Designing a minibinder for archaeal SRP54

Our starting design is a helical, 92-residue minibinder lying against part of the archaeal signal recognition particle 54 kDa protein (SRP54).

Target sequence: MVKDDQLEQQEERMERWRYVIQSMTKEEKADPDIINASRVKRIARGSGWPEHEVKELLKAYKNSKTMMKASKGRQLQGMLRKMGL

Starting design: EEEEEEEEEEEEEEEEEELDEESTKVLRAMARGLRKKAKKTKDKSERYDLLFQAAQIKFALKNKRFKIFSIDEFFEFLELLLEAEREARRAQ

Predicted starting complex, target first:
């Protein structure tokens, strides 16, 4: 029976992603949209992780930007308004 | 062969609103309150939302804006969220 330890799993994924990010160029980190399939292959080789790991990181990045935008507009605005800001 | 570019001053406002000192004090207090409330919250979904908001505020205080531009900033935000979750679990 496998233990369900979400926090530990997230920590392990973050560690893998740290290596993936270290293999990206400065331009790729600043604008991940320029990362095409050829760049994905290079980043994977440099990081020591499979291409799908690079793709998952890029997918998570895009998803988080969408969620941050929606969350920011609704929740934070209400709180700031209550505080007179 | 020569590129001729007008000087573009405008780095577009990617929400470059700077946080003034009073707003900074308020946001720090909000983040502390959100983390404190999360420690008392039993519902996992509600607790996650509180910690997510606290991490957003902490990110903004550090970077002086809420918008995430780069993958390094995305990773920084994830680290802040993970740290908040660890603290909430330990306070249990």

The binder's fourth helix lays Ile71, Phe74, Phe75 and Leu78 along a largely hydrophobic target surface that includes Met14, Trp17, Leu57 and Tyr61. Its second and third helices and the following loop reach target Met68, Leu76 and Met79. Each step mutates the running best, initially this design. All structures and outcomes here are computed predictions, untested by experiment.

Consider Gln56Ala + Ile57Lys, in the third helix. Gln56 touches target Met68 and hydrogen-bonds to target Ser71, while Ile57 meets target Leu76. True or false: this variant and the running best are predicted to bind about equally?

Result: True, and we keep the starting design. Ala56 still touches target Met68, Lys57 finds no lasting partner, and the pose shifts. A new contact between binder Phe66 and target Met68 may offset the losses.

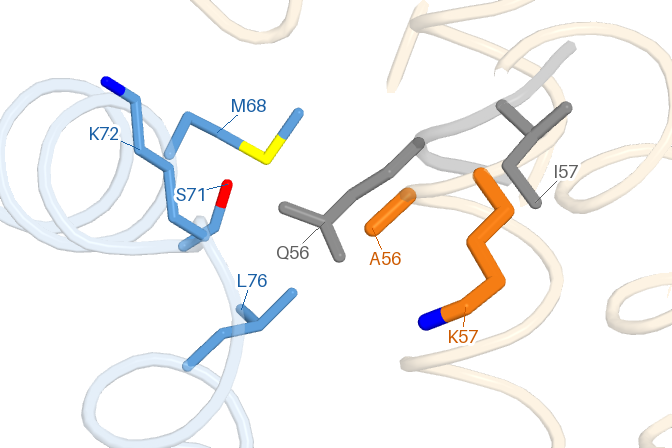
Gln56Ala + Ile57Lys, with old side chains gray, new ones orange, and target Met68, Ser71, Lys72 and Leu76 blue. Only one of the repeated predictions is pictured each time, with dashes for its possible hydrogen bonds; the description keeps to bonds found in a majority of the models.

Binder Ser23, in the second helix, has no stable contact, whereas loop residue Phe66 rests on target Lys72 and Leu76. What is the expected outcome of Ser23Ala + Phe66Met?

Result: Probably diminished binding. No reliable pose emerges. Flexible methionine may be a poor substitute for the ring, though neither mutation is isolated.

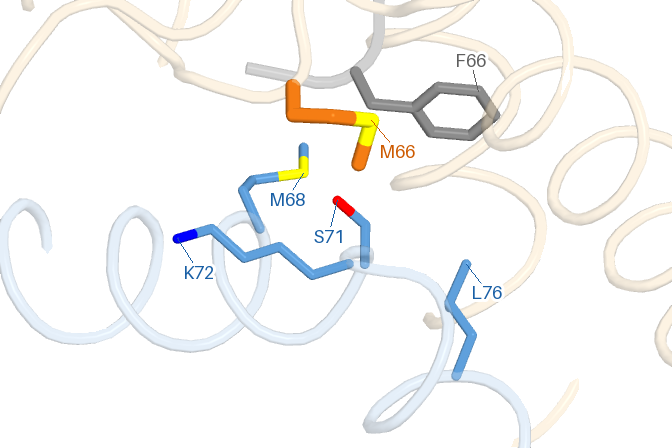
Phe66Met, with target Met68, Ser71, Lys72 and Leu76.

In the binder's loop, Ile68 touches target Met68; in its fourth helix, Leu78 touches target Met14 and Trp17. Is Ile68Lys + Leu78Thr predicted to bind more tightly than the running best?

Result: No, less tightly in the model, which cannot place it with confidence. Putting polar groups against hydrophobic partners is a plausible cause.

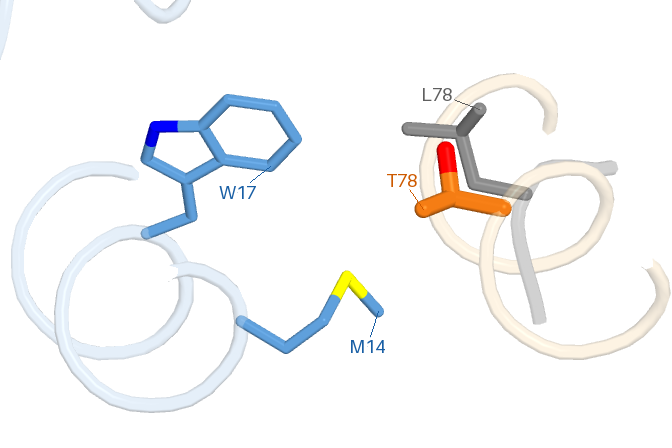
Leu78Thr, with target Met14 and Trp17.

Along the fourth helix, Phe75 covers target Met14, Trp17, Arg18 and Ile21, and Arg86 forms a salt bridge with target Glu11. Quick check on Phe75Leu + Arg86Pro: gain, loss, or wash?

Result: A predicted loss, with an uncertain pose. Proline cannot form that bridge and may disrupt the helix, but the smaller leucine could also contribute.

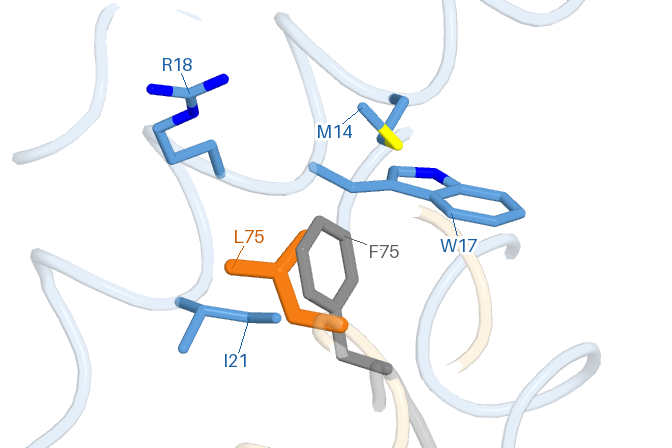
Phe75Leu, with target Met14, Trp17, Arg18 and Ile21.

Glu15Asp shortens a first-helix side chain that has no regular partner on the target. True or false: predicted binding stays about the same?

Result: True. Asp15 is equally unengaged, and although binder Leu34 now reaches target Met79, the running best stands.

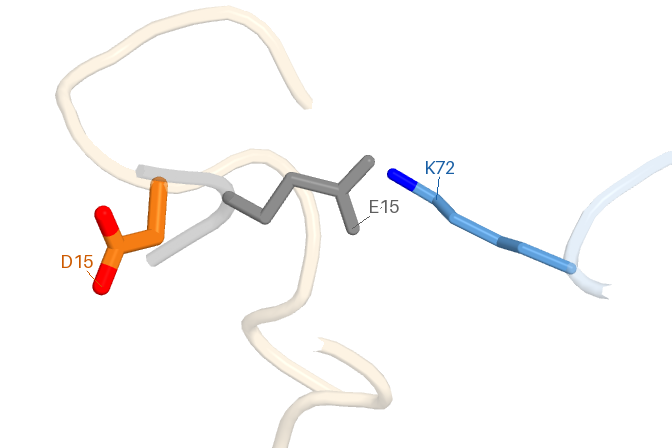
Glu15Asp, with target Lys72.

Phe75Glu + Phe77Val removes fourth-helix rings, the first from target Met14, Trp17, Arg18 and Ile21, the second from target Met68. What outcome should we expect?

Result: Probably unchanged binding, so neither is kept. Val77 loses contact, while Glu75 still touches target Met14 and Ile21 and forms a salt bridge with target Arg18. That charge pairing may compensate for lost packing.

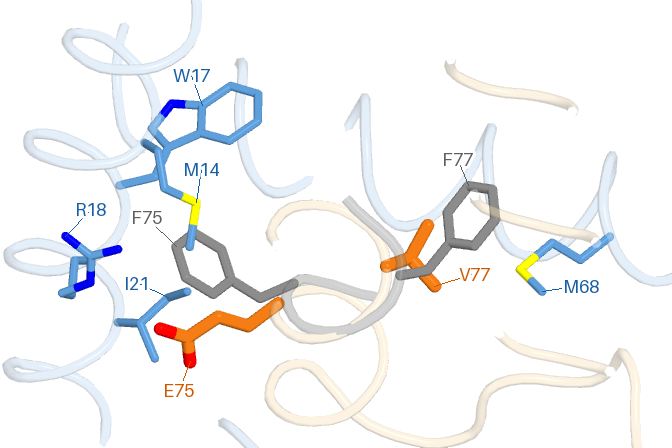
Phe75Glu + Phe77Val, with target Met14, Trp17, Arg18, Ile21 and Met68.

Where the binder's loop enters its fourth helix, Phe69 makes a backbone hydrogen bond to target Tyr61, and Asp72 grazes target Ile21 and Lys29. Does Phe69Pro + Asp72Gly tighten predicted binding?

Result: Yes, the model favors it, and both mutations carry forward. Pro69 keeps the bond and adds packing against target Met68, while Gly72 just brushes target Ile21. Binder Ile71 trades its backbone bond with target Lys29 for one with target Tyr61. Proline may stiffen the loop usefully, though this step cannot divide the credit.

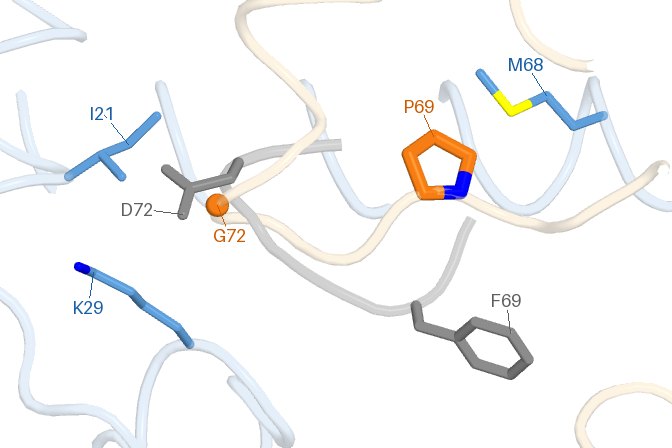
Phe69Pro + Asp72Gly, with target Ile21, Lys29 and Met68, the old binder overlaid on the new pose.

Binder Ile71 sits among target Met24, Lys29, Pro32, Leu57 and Tyr61, and a helical turn later, Phe75 now touches target Met14 and Arg18. Is Ile71Leu + Phe75Tyr a gain, a loss, or a wash?

Result: A predicted gain, and the new running best. Both side chains keep their partners, and the backbones of binder Leu71 and Gly72 now hydrogen-bond to that of target Lys29. The helix tip may seat better, through either mutation or both.

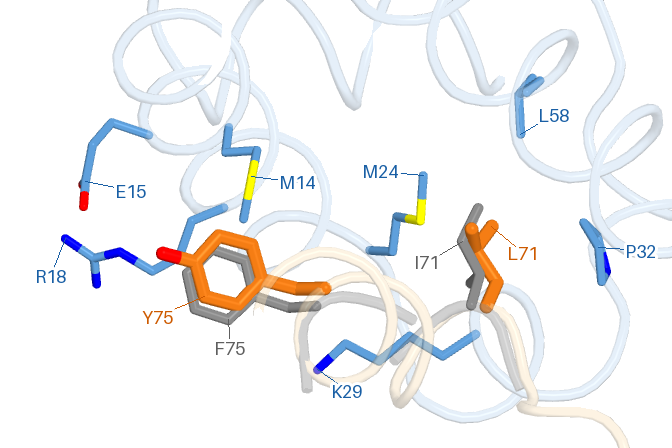
Ile71Leu + Phe75Tyr, with target Met14, Glu15, Arg18, Met24, Lys29, Pro32 and Leu58.

Pro69Leu replaces the loop residue that bonds to target Tyr61 and leans on target Met68. True or false: this variant and the running best should bind about equally?

Result: False; predicted binding is far worse. The pose shifts, and Leu69 only skims target Ala30 and Tyr61, without the hydrogen bond. Loop shape seems to matter more here than hydrophobicity alone.

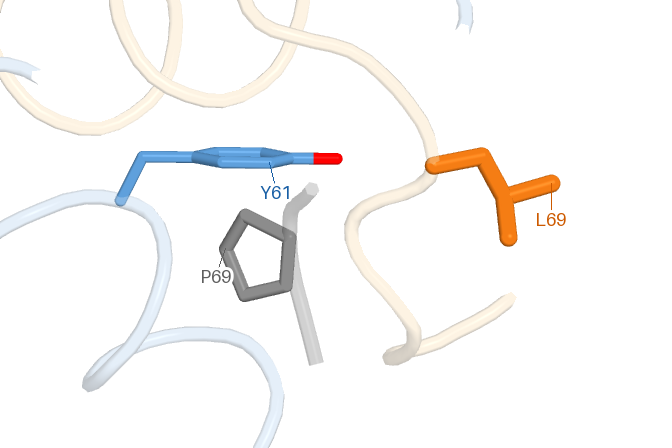
Pro69Leu, with target Tyr61, the old binder overlaid on the new pose.

In the binder's third helix, Phe52 spans target Ser64, Met67 and Met68. What do we expect from Phe52Leu?

Result: Probably greatly diminished binding. Leu52 scarcely reaches target Met67, and binder Leu71 loses target Leu57. Leucine apparently lacks the breadth to cover this methionine-rich patch.

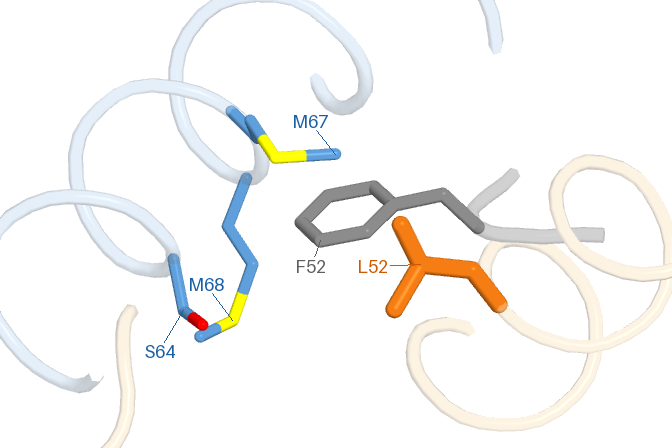
Phe52Leu, with target Ser64, Met67 and Met68.

Nearby, binder Asp49 lightly touches target Met67 and Lys72. Is the longer Asp49Glu variant predicted to bind more tightly?

Result: No, about as tightly in the model, so Asp49 stays. Glu49 settles against target Met67, but an added contact need not bring a benefit.

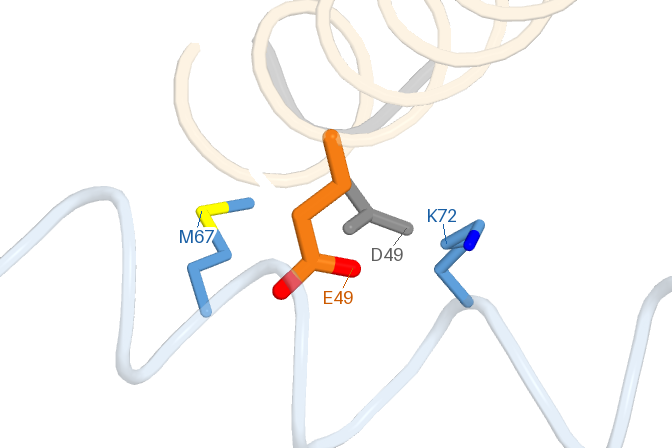
Asp49Glu, with target Met67 and Lys72.

In the binder's second helix, Leu27 rests against target Leu80. Quick check on Leu27Phe: gain, loss, or wash?

Result: A predicted gain, which we keep. Phe27 meets target Met79 instead, binder Val26 moves onto target Met79 and Lys82, and binder Glu22 reaches target Met83. Some contacts disappear elsewhere, but the larger ring seems to fit this helix better against the pliable methionines.

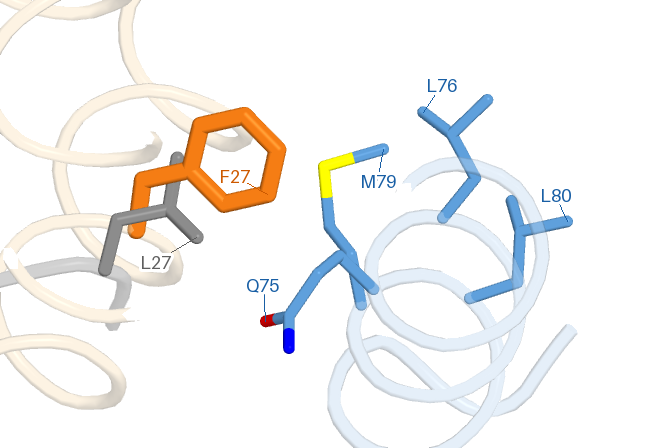
Leu27Phe, with target Gln75, Leu76, Met79 and Leu80.

Binder Gln56 hydrogen-bonds to target Ser71 and the backbone of target Met68; Glu79, within the fourth helix, touches target Met14. True or false: Gln56Arg + Glu79Pro leaves predicted binding about equal?

Result: False; computed binding is far worse. Arg56 touches target Met68 and Lys72 without those bonds, Pro79 still meets target Met14, and the pose shifts. Since alanine at 56 was tolerated earlier, arginine's bulk or a proline-distorted helix may matter more than the missing bonds.

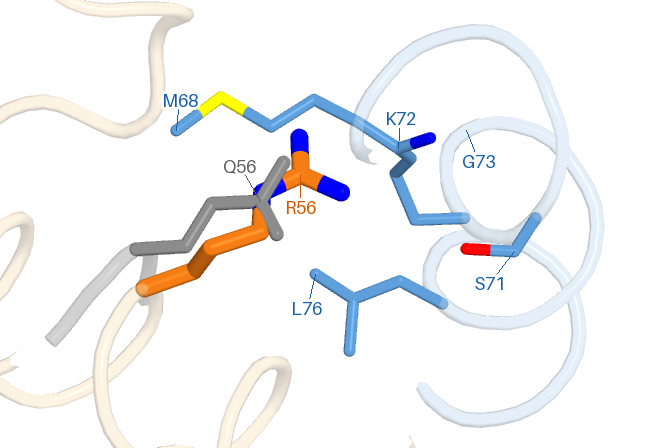
Gln56Arg, with target Met68, Ser71, Lys72, Gly73 and Leu76.

Glu22Arg reverses the charge of a second-helix residue lying against target Met83. What is the expected outcome?

Result: Probably much weaker binding. Arg22 holds no contact, the pose shifts, and binder Val26 and Met30 lose some packing. Repulsion from target Lys82 is possible, although the contacts show no original salt bridge.

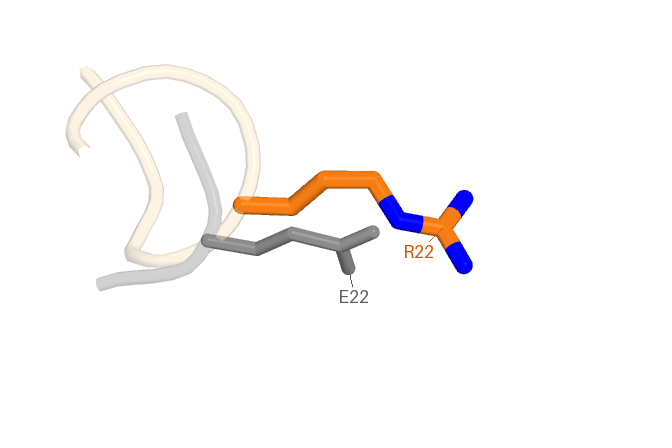
Glu22Arg, the old binder overlaid on the new pose, with no target residue near enough to draw.

Glu4Ala + Glu13Ala removes charges from first-helix positions that do not engage the target. Should this variant bind more tightly?

Result: No, predicted binding is about the same, presumably because the alanines also lie outside the interface. Neither is kept.

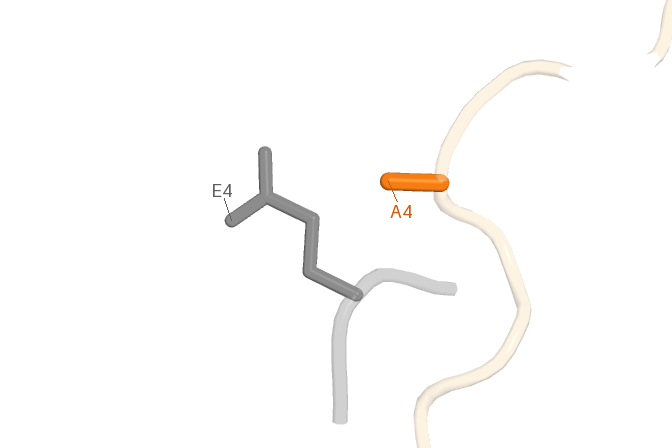
Glu4Ala, the old binder overlaid on the new pose, with no target residue in range.

Binder Ala88, late in the fourth helix, makes no persistent target contact. Is Ala88Val a gain, a loss, or a wash?

Result: A predicted wash. Valine finds no partner either, and alanine stays.

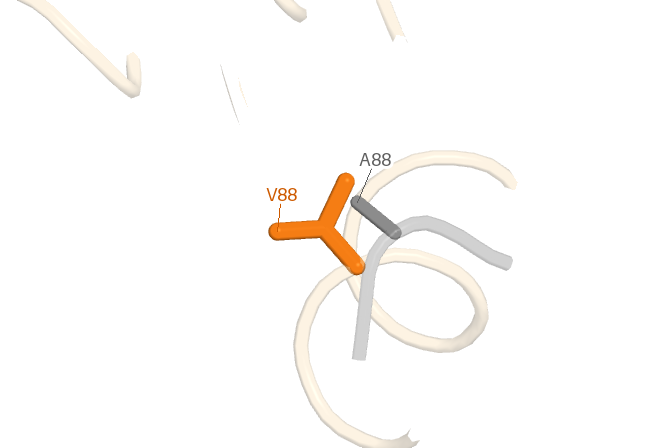
Ala88Val, with no target residue close enough to show.

Glu15Asp + Phe27Leu shortens an unengaged first-helix residue and replaces the ring resting on target Met79. True or false: predicted binding matches the running best?

Result: False; it is predicted to be worse. Leu27 returns to target Leu80, and binder Glu22 and Val26 lose the contacts they had gained. Glu15Asp alone was neutral earlier, which points to Phe27Leu.

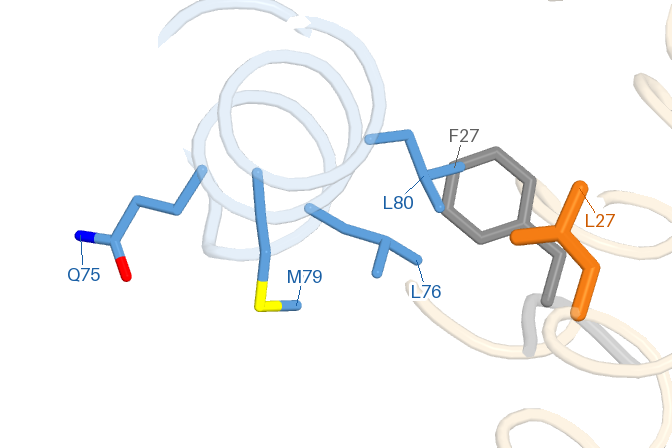
Phe27Leu, with target Gln75, Leu76, Met79 and Leu80.

The overall best carries Leu27Phe + Phe69Pro + Ile71Leu + Asp72Gly + Phe75Tyr. It is predicted to bind far better than the start, with a confidently modelled interface.

Final design: EEEEEEEEEEEEEEEEEELDEESTKVFRAMARGLRKKAKKTKDKSERYDLLFQAAQIKFALKNKRFKIPSLGEFYEFLELLLEAEREARRAQ

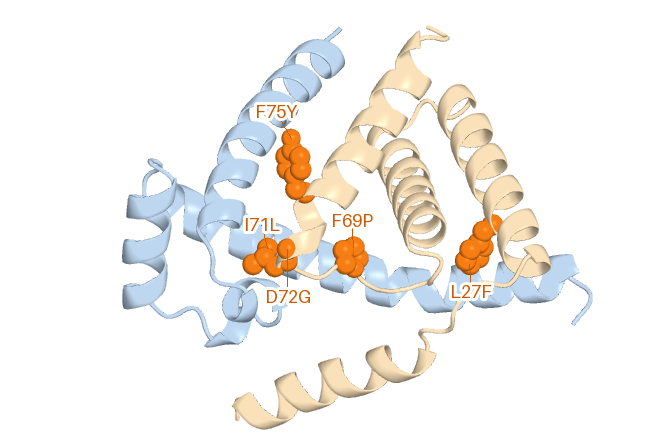
The final complex, with the target pale blue, the binder pale orange and side chains that differ from the start as orange spheres.

So what does this target want? The predictions favor aromatic rings against its methionines: binder Phe27 on target Met79, and binder Phe52 on target Met67 and Met68. Leucine does less well at both. They also favor proline over leucine at binder position 69, and glutamate over arginine at 22.

In the fourth helix, the favored design has Leu71 and Gly72 bonding to the backbone of target Lys29, hydrophobic Phe74 and Leu78 packed against the target, and Arg86 paired with target Glu11, though none was tested alone. Binder position 75 ends as tyrosine, but also appears to tolerate a glutamate that pairs with target Arg18.

The paired mutations suggest avoiding prolines within that helix, arginine at binder position 56, and polar replacements at 68 and 78. Mutations away from the interface bring little predicted change.